Biochemist: The target is a bacterial cupin type-2 domain-containing protein: MRNEAMQPKNVHALTAKIVRGSDSYVAEQGSVYRSGVSAESVGSSMLWLGTISLPAGRRTSAHRHRGHETALLMTAGKEIEIWSGAALERCETVLPGDYLFIPAGVPHVAVNRSTENAEFLGARNDPAANESVVLMPELDEIVP

The starting antibody Fv, numbered sequentially along each chain, is: VH: EVQLVESGGGLVQPGGSLRLSCAASGYDFDYSVSHWVRQAPGKGLEWVGYNLQLHGHINYNEKFKGRFTISSDKSKNTAYLQMNSLRAEDTAVYYCSRFDLITLDDYWGQGTLVTVSS VL: DIQMTQSPSSLSASVGDRVTITCRASQAIGKYLAWYQQKPGKAPKLLIYSADYLQTGVPSRFSGSGSGTDFTLTISSLQPEDFATYYCQEQSGGLYTFGQGTKVEIK

Modelled complex:
């Protein structure tokens, strides 16, 4: 029996792709991104993976993500605060080694009050290198 | 159905005071921002101030600070604008608006006319 | 203080035209910019939030773009109900300053 896998069908061959040495950029919400896996870099259709830095003494703008989820692993630094909720009513500390999940549509602010940069590995189910967020100026004044 | 109804406008002499009210119905007051915006006849929009309801955070256009006071009564689902030391240039239609922090929906009242004239 | 300058102050256009209105902030405001539409005798209506987020129920012919100091509202194919005055509003730093408005009139 000859299997049907011999039929001519391969129009494209896909291989694993390596991204080396990407440039950084400042995201709309104010943290520093380095895009690794994206639609623009490797043709990803569903995923983004990159690194995110929140510099010492800095915070993000209050914002929500449009329709995507974000998962983060804090990889370096001392600590950050994460404020979240429809009116930023919750505040929690994130330490190196912690995982953080940010649902789509949930307002949040990350704050680095320390003297060291906070570093994260981040993933989201939106393959675009540049994330477009909804800024929420009404909430910026809540976070001291 | 969400409705915002302003009231309390009218004719007042220079130096006088008025309190405007904005009653909301069909709307959850806690997760919203209340704004006051005015428009002088034939002119553009001018922001007066806001109240972030859950936190009680209030901010004003510096132009009105000291003369105008924003407040609310949660039990009546009503926002207030107290205007003191009124001047002719305060003549305008005064709008209230609510911005829903959950849905991002924007709601406006019909406006109430304040006329400051001798 | 942030000052918002719209261009043009008024324009005349026909149904079906592509209309572009610009708004310039006196200093960088990121994407803290909203667009409103107002018809005579009516309250304003929010069209665009956060520079480019289209409000629910607003037709897709409306779009916003820009960041920093320069912003654009575009109506891709003007409809009869779009003749109105349009305002930008900065929302930076706890302030909510409107531009002076742009009146879009029938040609």
């Amino acid at each position: 029996m000859r299997n049907e896998a011999m039929q001519p069908k391969n129009v494209h061959a896909l291989t694993a792709k390596i991204v080396r040495g990407s440039d950084s950029y400042v995201a709309e919400q104010g943290s520093v991104y380095r895009s690794g896996v994206s639609a623009e870099s490797v043709g990803s259709s569903m995923l983004w993976l990159g690194t995110i830095s929140l510099p010492a003494g800095r915070r993000t703008s209050a914002h929500r993500h449009r329709g995507h989820e974000t998962a983060l692993l804090m990889t370096a630094g001392k600590e950050i605060e994460i404020w979240s909720g429809a009116a930023l009513e919750r505040c929690e500390t994130v330490l190196p080694g912690d995982y953080l999940f940010i649902p789509a549509g949930v307002p949040h602010v990350a704050v680095n009050r320390s003297t060291e940069n906070a570093e994260f590995l981040g993933a989201r189910n939106d393959p675009a290198a540049n994330e477009s967020v909804v800024l929420m100026p009404e909430l910026d004044e809540i976070v001291p | 159905e969400v409705q915002l109804v302003e009231s309390g406008g009218g004719l007042v002499q220079p130096g006088g005071s008025l309190r405007l009210s904005c009653a909301a119905s069909g709307y959850d007051f806690d997760y919203s921002v209340s704004h006051w915006v005015r428009q002088a006849p034939g002119k553009g929009l001018e922001w007066v101030g806001y109240n972030l309801q859950l936190h009680g955070h209030i901010n004003y256009n510096e132009k009105f600070k000291g003369r105008f006071t924003i407040s609310s009564d949660k039990s009546k689902n009503t926002a207030y604008l107290q205007m003191n030391s009124l001047r002719a240039e305060d003549t305008a239609v005064y709008y209230c608006s609510r911005f829903d922090l959950i849905t991002l929906d924007d709601y406006w009242g019909q406006g109430t006319l304040v006329t400051v004239s001798s | 203080d942030i000052q918002m300058t719209q261009s043009p102050s008024s324009l005349s256009a026909s149904v079906g035209d592509r209309v572009t209105i610009t708004c310039r902030a006196s200093q960088a405001i990121g994407k803290y910019l909203a667009w409103y539409q107002q018809k005579p005798g009516k309250a304003p209506k929010l069209l665009i939030y956060s520079a480019d987020y289209l409000q629910t129920g607003v037709p897709s012919r409306f779009s916003g773009s820009g960041s920093g100091t320069d912003f654009t509202l575009t109506i891709s194919s003007l409809q009869p109900e779009d003749f109105a005055t349009y305002y930008c509003q900065e929302q930076s730093g706890g302030l909510y300053t409107f531009g002076q408005g742009t009146k879009v009139e029938i040609k």

Structural biologist: Every structure and binding outcome here comes from computation, not from measurement.

Biochemist: Suppose I claim that heavy I102F + light Y49R + light Y53F binds better than the starting design. Do you agree?

Structural biologist: No, it is predicted to bind far worse. In the starting design, the backbone of heavy I102 in CDR-H3 hydrogen-bonds to target R64. Light Y49 in the framework and light Y53 in CDR-L2 rest against target V134, with Y53 also reaching R66. The candidate cannot be placed reliably. Putting arginine near that target arginine may be unfavorable, but the swaps can't be separated.

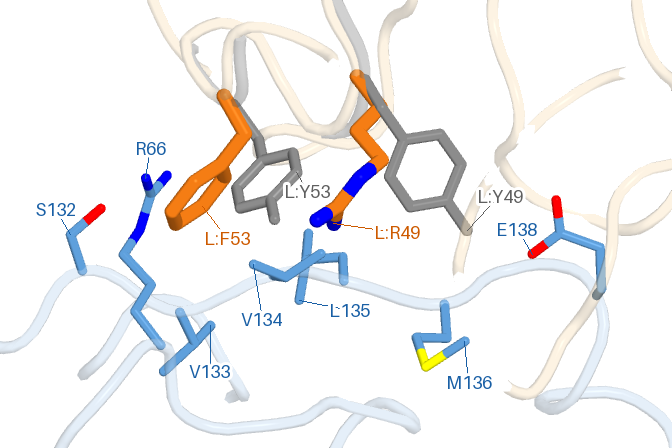
Light Y49R + Y53F laid onto the earlier pose near target R66 and V134, with old side chains gray, new ones orange and target residues blue. In every panel, a dashed line is a polar contact in that particular model; some don't hold up in repeat predictions, and the text doesn't count them.

Biochemist: How do you rate heavy Y31L + light K31H?

Structural biologist: Harmful, by prediction. Heavy Y31 in CDR-H1 covers target A86 and A87, while light K31 in CDR-L1 forms a salt bridge with target E28. The new contacts are uncertain, but leucine offers less surface than tyrosine, and a mostly neutral histidine would pair poorly with glutamate. Either could matter.

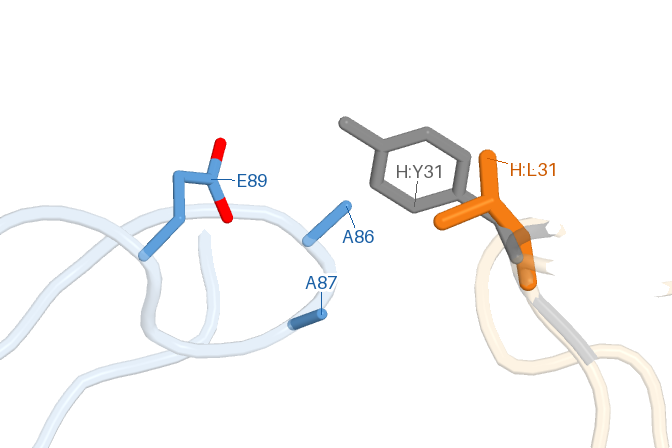
Heavy Y31L beside target A86, A87 and E89.

Biochemist: Would heavy L52F + heavy L54G + light Y32L tighten or loosen the grip?

Structural biologist: Loosen it greatly, in the model. In CDR-H2, heavy L52 meets target L139 and I142, and heavy L54 meets target A87. Light Y32 in CDR-L1 hydrogen-bonds to target S61 and D140 and lies against L135 and P137. No dependable pose emerges. Leucine cannot supply tyrosine's hydroxyl, though added bulk and a lost side chain in CDR-H2 are suspects too.

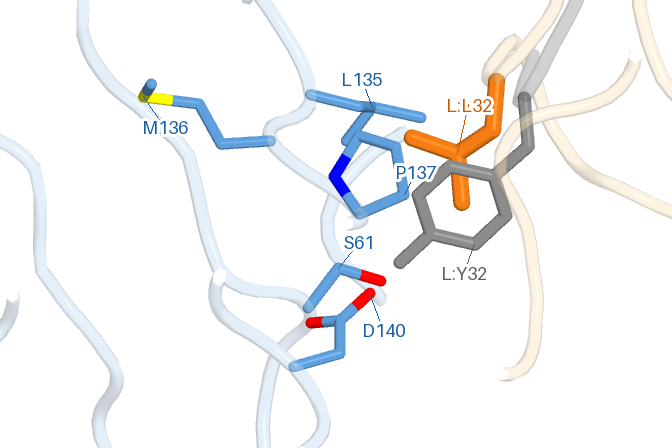
Light Y32L laid onto the earlier pose, among target S61, L135, P137 and D140.

Biochemist: What affinity change is expected for heavy H57K + light Y96F?

Structural biologist: A predicted increase, making this the best design so far. Heavy K57 in CDR-H2 keeps the histidine's contacts with target E141 and I142, bringing positive charge to an acidic helix. In CDR-L3, light Y96 only grazes target P137 and E138, whereas phenylalanine settles against them. Both swaps seem sensible and both carry forward, but neither is tested alone.

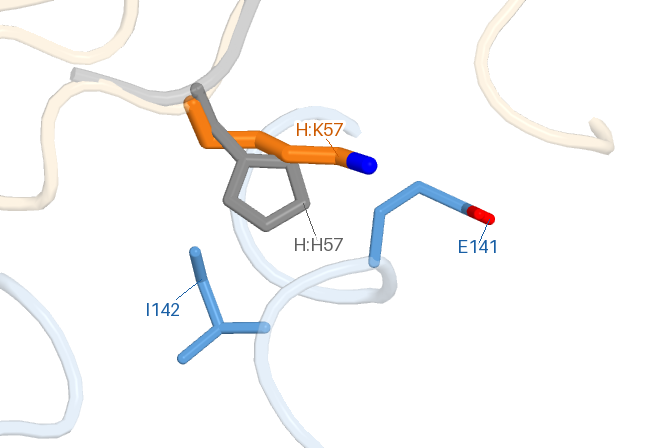
Heavy H57K next to target E141 and I142.

Biochemist: Is heavy L52Y + light K31H + light G94L an improvement or a regression?

Structural biologist: A large predicted regression, with no trustworthy pose. Heavy L52 again gives way to an aromatic ring, which may crowd target L139 and I142, and light K31 again loses the charge that pairs with target E28. Light G94 in CDR-L3 only brushes target E141, but glycine may permit a loop shape that leucine resists.

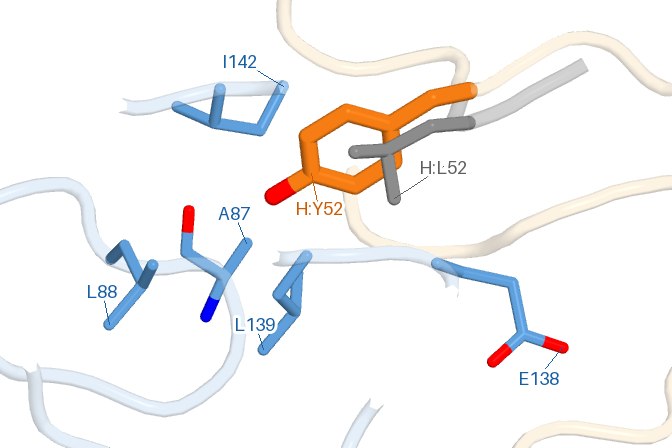
Heavy L52Y laid onto the earlier pose, near target L139 and I142.

Biochemist: Rank heavy L101I against the best design so far. Which binds more strongly?

Structural biologist: The best design so far, by a wide predicted margin. Heavy L101 in CDR-H3 hydrogen-bonds through its backbone to target R64 and nestles against A86, A87 and L139. With isoleucine, the model finds no convincing complex. It is similarly hydrophobic but branches closer to the backbone, so I infer that exact shape matters here.

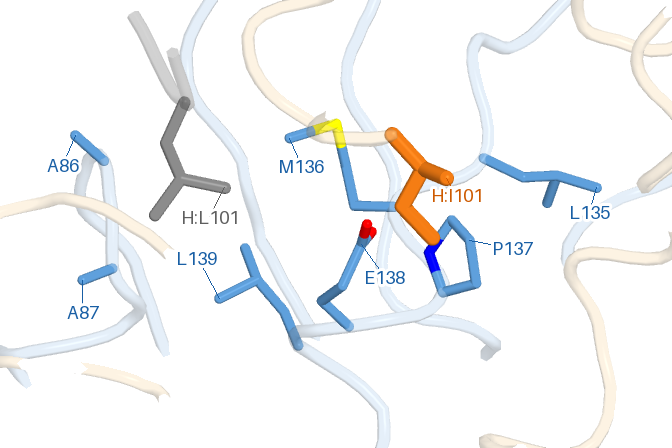
Heavy L101I laid onto the earlier pose, among target A86, A87 and L139.

Biochemist: My next claim is that heavy F99L beats the best design so far. Agree or disagree?

Structural biologist: Agree, it is predicted to bind better, and the swap stays. Either side chain at this CDR-H3 position only skims target E138, so local contacts don't explain it. Elsewhere, heavy K57 gains a salt bridge with target E141 and light L54 a backbone hydrogen bond to target R66. Heavy L101 loses contact with target L139, and heavy I102 with target A86. Perhaps the smaller residue lets the interface resettle.

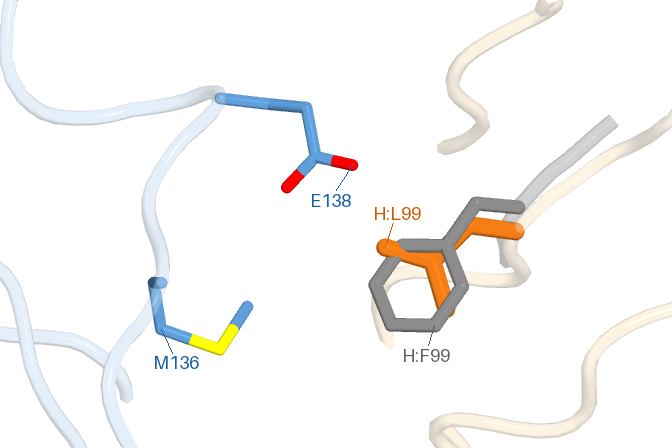
Heavy F99L near target M136 and E138.

Biochemist: What is your rating of heavy Y31P + heavy L54M + heavy L101Y?

Structural biologist: Very harmful, the prediction says, and it leaves the new contacts unresolved. Heavy Y31, L54 and L101 all meet the target loop around A87, and Y31 now also hydrogen-bonds to target E89. Proline cannot make that side-chain bond, methionine is more flexible than leucine, and tyrosine may be too large for heavy 101. The blame could be shared.

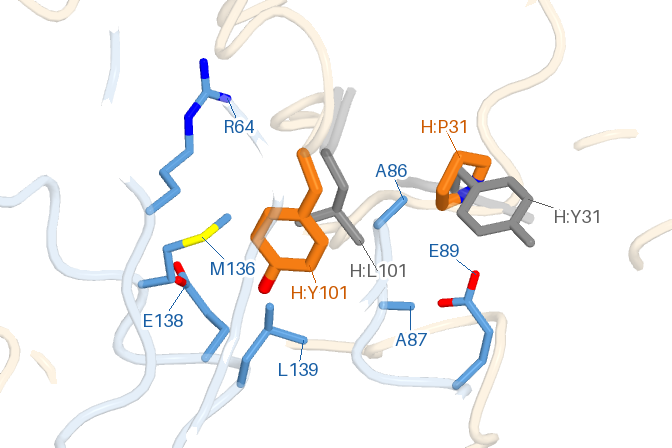
Heavy L101Y + Y31P with target R64, A86, A87, E89 and L139.

Biochemist: Does light G93K tighten the grip or loosen it?

Structural biologist: Neither, as modelled, so it is not kept. Lysine in CDR-L3 might suit target E141, but like the glycine it hardly reaches it. Heavy L101 regains target L139, while light L54 loses its bond to target R66. A nearby opposite charge apparently offers little here without a real pairing.

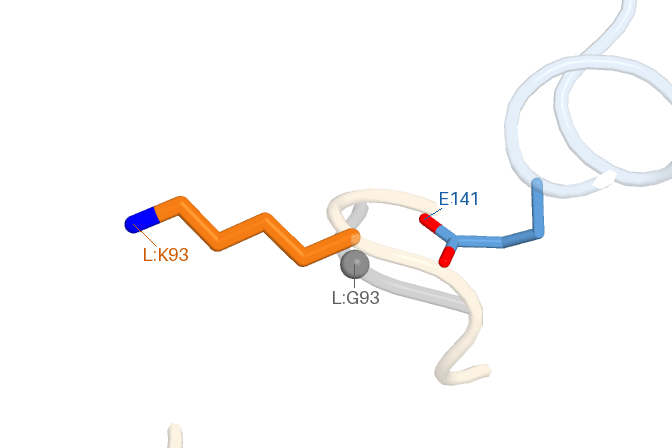
Light G93K near target E141.

Biochemist: What should happen to affinity with light Y53L?

Structural biologist: No predicted change to speak of, so the best design so far stands. Light Y53 currently spans target R66, S132, V133 and V134, hydrogen-bonding to S132 and the V133 backbone. Leucine keeps only V134. Heavy K57 and N59 lose their polar links to target E141, and light L54 its bond to target R66, while heavy L101 recovers target L139. The contacts don't explain the tie, though hydrophobic cover of V134 may be enough.

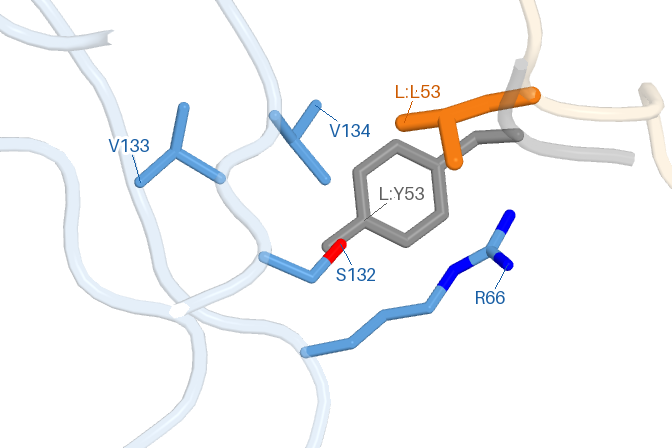
Light Y53L beside target R66, S132, V133 and V134.

Biochemist: Improvement or regression for heavy H55R + light Y53L + light G93K + light L95R?

Structural biologist: A predicted improvement, and all these swaps carry forward. In CDR-H2, heavy H55 hydrogen-bonds to the backbone of target A87 and touches I142. Arginine keeps both, lies against A87 and also bonds to the L88 backbone, which suits its long, donor-rich side chain. Light L53 holds only target V134, light K93 stays marginal, and light 95 in CDR-L3 makes no lasting contact either way.

Heavy Y50 gains a bond to the target E138 backbone, while heavy Y31 releases target E89 and heavy L52 releases target L139. Since light Y53L and G93K are each neutral alone, heavy R55 is a plausible contributor, but it is not isolated.

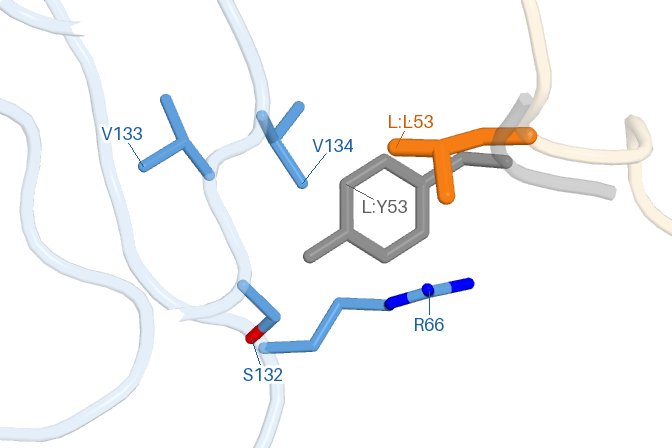
Light Y53L in this combination, with target R66, S132, V133 and V134.

Biochemist: Which ranks higher, heavy R55V + heavy L104D + light K31I + light S50E or the best design so far?

Structural biologist: The best design so far is predicted to bind much more strongly. The candidate's placement is unclear, but valine cannot make heavy R55's bonds, and isoleucine cannot form light K31's salt bridge. Acids also replace heavy L104 in CDR-H3, which leans on target R64 and M136, and light S50 in CDR-L2, which bonds to the target L135 backbone.

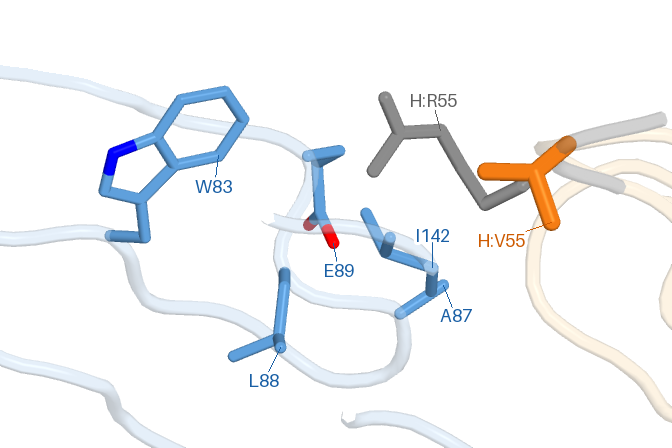
Heavy R55V near target A87, L88 and I142.

Biochemist: Say I claim heavy Y50T + heavy L101M + light Y49E + light S50R is the better binder. Agreed?

Structural biologist: No, predicted binding is far worse, with no credible arrangement. Threonine is probably too short to reach target E138 as heavy Y50 does from CDR-H2, and methionine reshapes the sensitive heavy 101 position. Charged residues replace light Y49 and S50 beside the hydrophobic target V134 and L135. No single cause can be picked out.

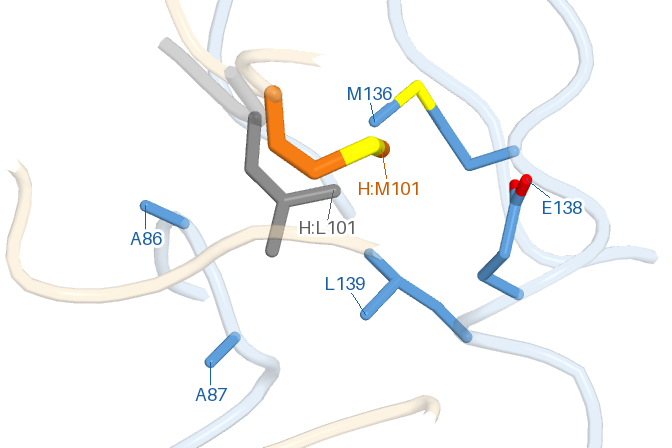
Heavy L101M laid onto the earlier pose, among target A86, A87 and L139.

Biochemist: How would you rate heavy V33K + heavy L104Q + light K93H + light G94K?

Structural biologist: Strongly harmful, according to the model, which cannot settle on a pose. Heavy V33 in CDR-H1 sits against target E138, where lysine has a complementary charge but may lack room. Glutamine makes heavy 104 polar beside target M136. Light K93 and G94 are only on the fringe of target E141, though changing them could disturb their loop.

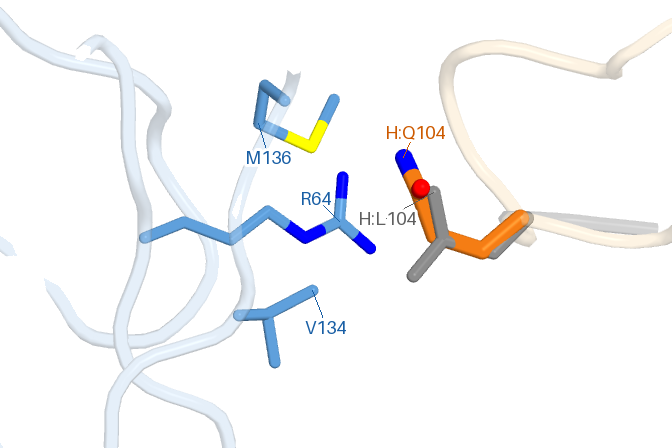
Heavy L104Q laid onto the earlier pose, near target R64, V134 and M136.

Biochemist: Is the grip tighter or looser with heavy L101E?

Structural biologist: Much looser, by prediction. The backbone bond to target R64 survives, but the contacts with A86, A87 and L139 vanish, and the new carboxylate lies close to target E138. Heavy L52 regains target L139, and heavy K57 loses target I142. Lost hydrophobic fit and repulsion are likely causes. With the isoleucine result, this suggests the site wants both leucine's character and its shape.

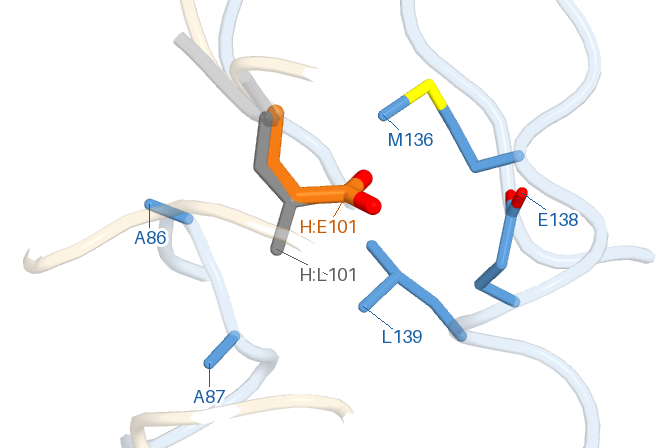
Heavy L101E among target A86, A87, E138 and L139.

Biochemist: What change in affinity do you expect from heavy L104D alone?

Structural biologist: A predicted decrease. Aspartate forms a salt bridge with target R64, but gives up leucine's close fit against R64 and M136. I infer that the charge pair does not repay the lost nonpolar contact and the cost of shedding water. That also fits the poor combinations with aspartate or glutamine here.

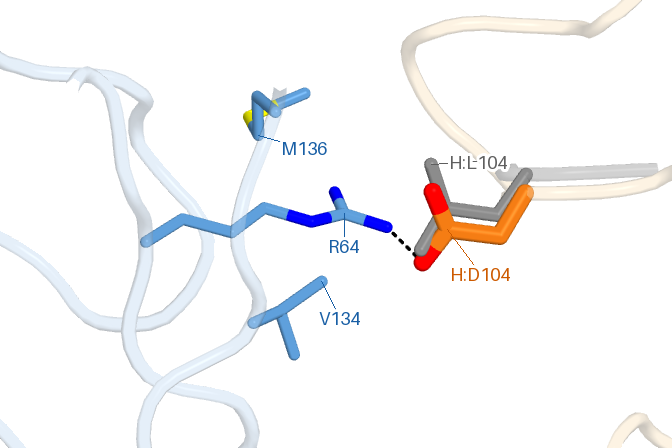
Heavy L104D beside target R64, V134 and M136.

Biochemist: Would heavy D106Q + light L54R + light S92Y be an improvement or a regression?

Structural biologist: An improvement in predicted binding, so these swaps are kept. Heavy 106 in CDR-H3 and light 92 in CDR-L3 have no persistent target contact before or after. Light 54 in CDR-L2 goes from none to just grazing target R66. Direct contacts don't account for the gain, which could involve loop shape or overall charge.

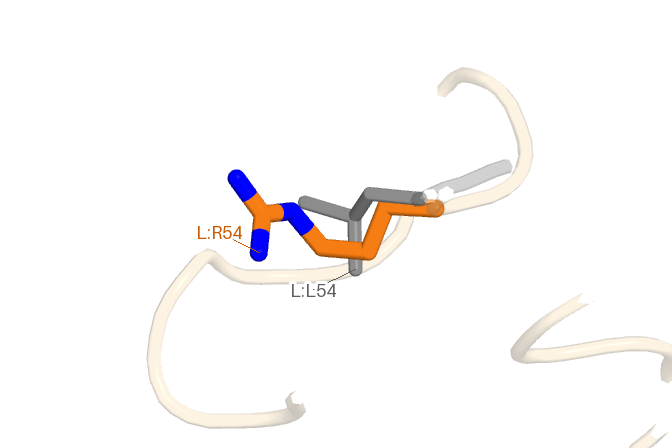
Light L54R, with no target residue close enough to be drawn.

Biochemist: Which design is best overall?

Structural biologist: That last candidate, which has a confidently modelled interface and is predicted to bind far better than the start. It carries heavy H55R + H57K + F99L + D106Q and light Y53L + L54R + S92Y + G93K + L95R + Y96F.

Its sequence is: VH: EVQLVESGGGLVQPGGSLRLSCAASGYDFDYSVSHWVRQAPGKGLEWVGYNLQLRGKINYNEKFKGRFTISSDKSKNTAYLQMNSLRAEDTAVYYCSRLDLITLDQYWGQGTLVTVSS VL: DIQMTQSPSSLSASVGDRVTITCRASQAIGKYLAWYQQKPGKAPKLLIYSADLRQTGVPSRFSGSGSGTDFTLTISSLQPEDFATYYCQEQYKGRFTFGQGTKVEIK

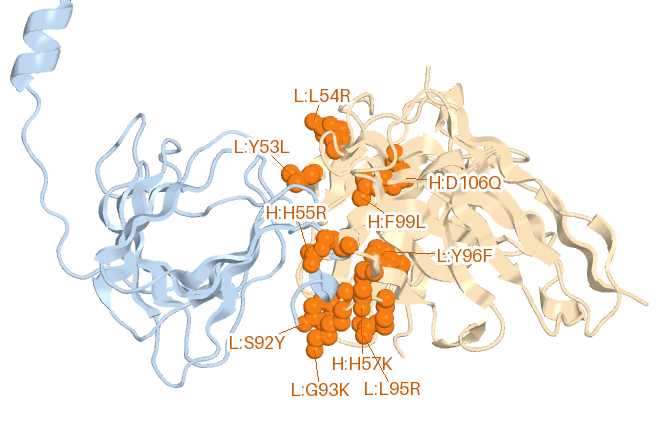
The whole final complex, with the target pale blue, the binder pale orange and side chains that differ from the start as orange spheres.

Biochemist: So what does this target want from a binder?

Structural biologist: The predictions favor a close, largely nonpolar fit along target V134 to I142 and the A86 loop, edged with polar bonds. The firmest evidence is for leucine at heavy 101, against target A86, A87 and L139, and at heavy 104, against target R64 and M136. The backbones of heavy 101 and 102 also bond to R64. Leucine is preferred to phenylalanine at heavy 99, and suffices at light 53.

Other preferences rest on combined swaps or modelled contacts. Heavy R55 offers donors to the target A87 and L88 backbone, while heavy K57 and light K31 put positive charge by target E141 and E28. Heavy V33, H35 and Y50 surround target E138. Light Y32 bonds to target S61 and D140, light Y49 and S50 hold target V134 and L135, and light F96 covers target P137.

The predictions argue against acids at heavy 101 or 104, even when a salt bridge forms, and against reshaping heavy 101. More tentatively, avoid aromatic bulk at heavy 52 and removing the charge at light 31.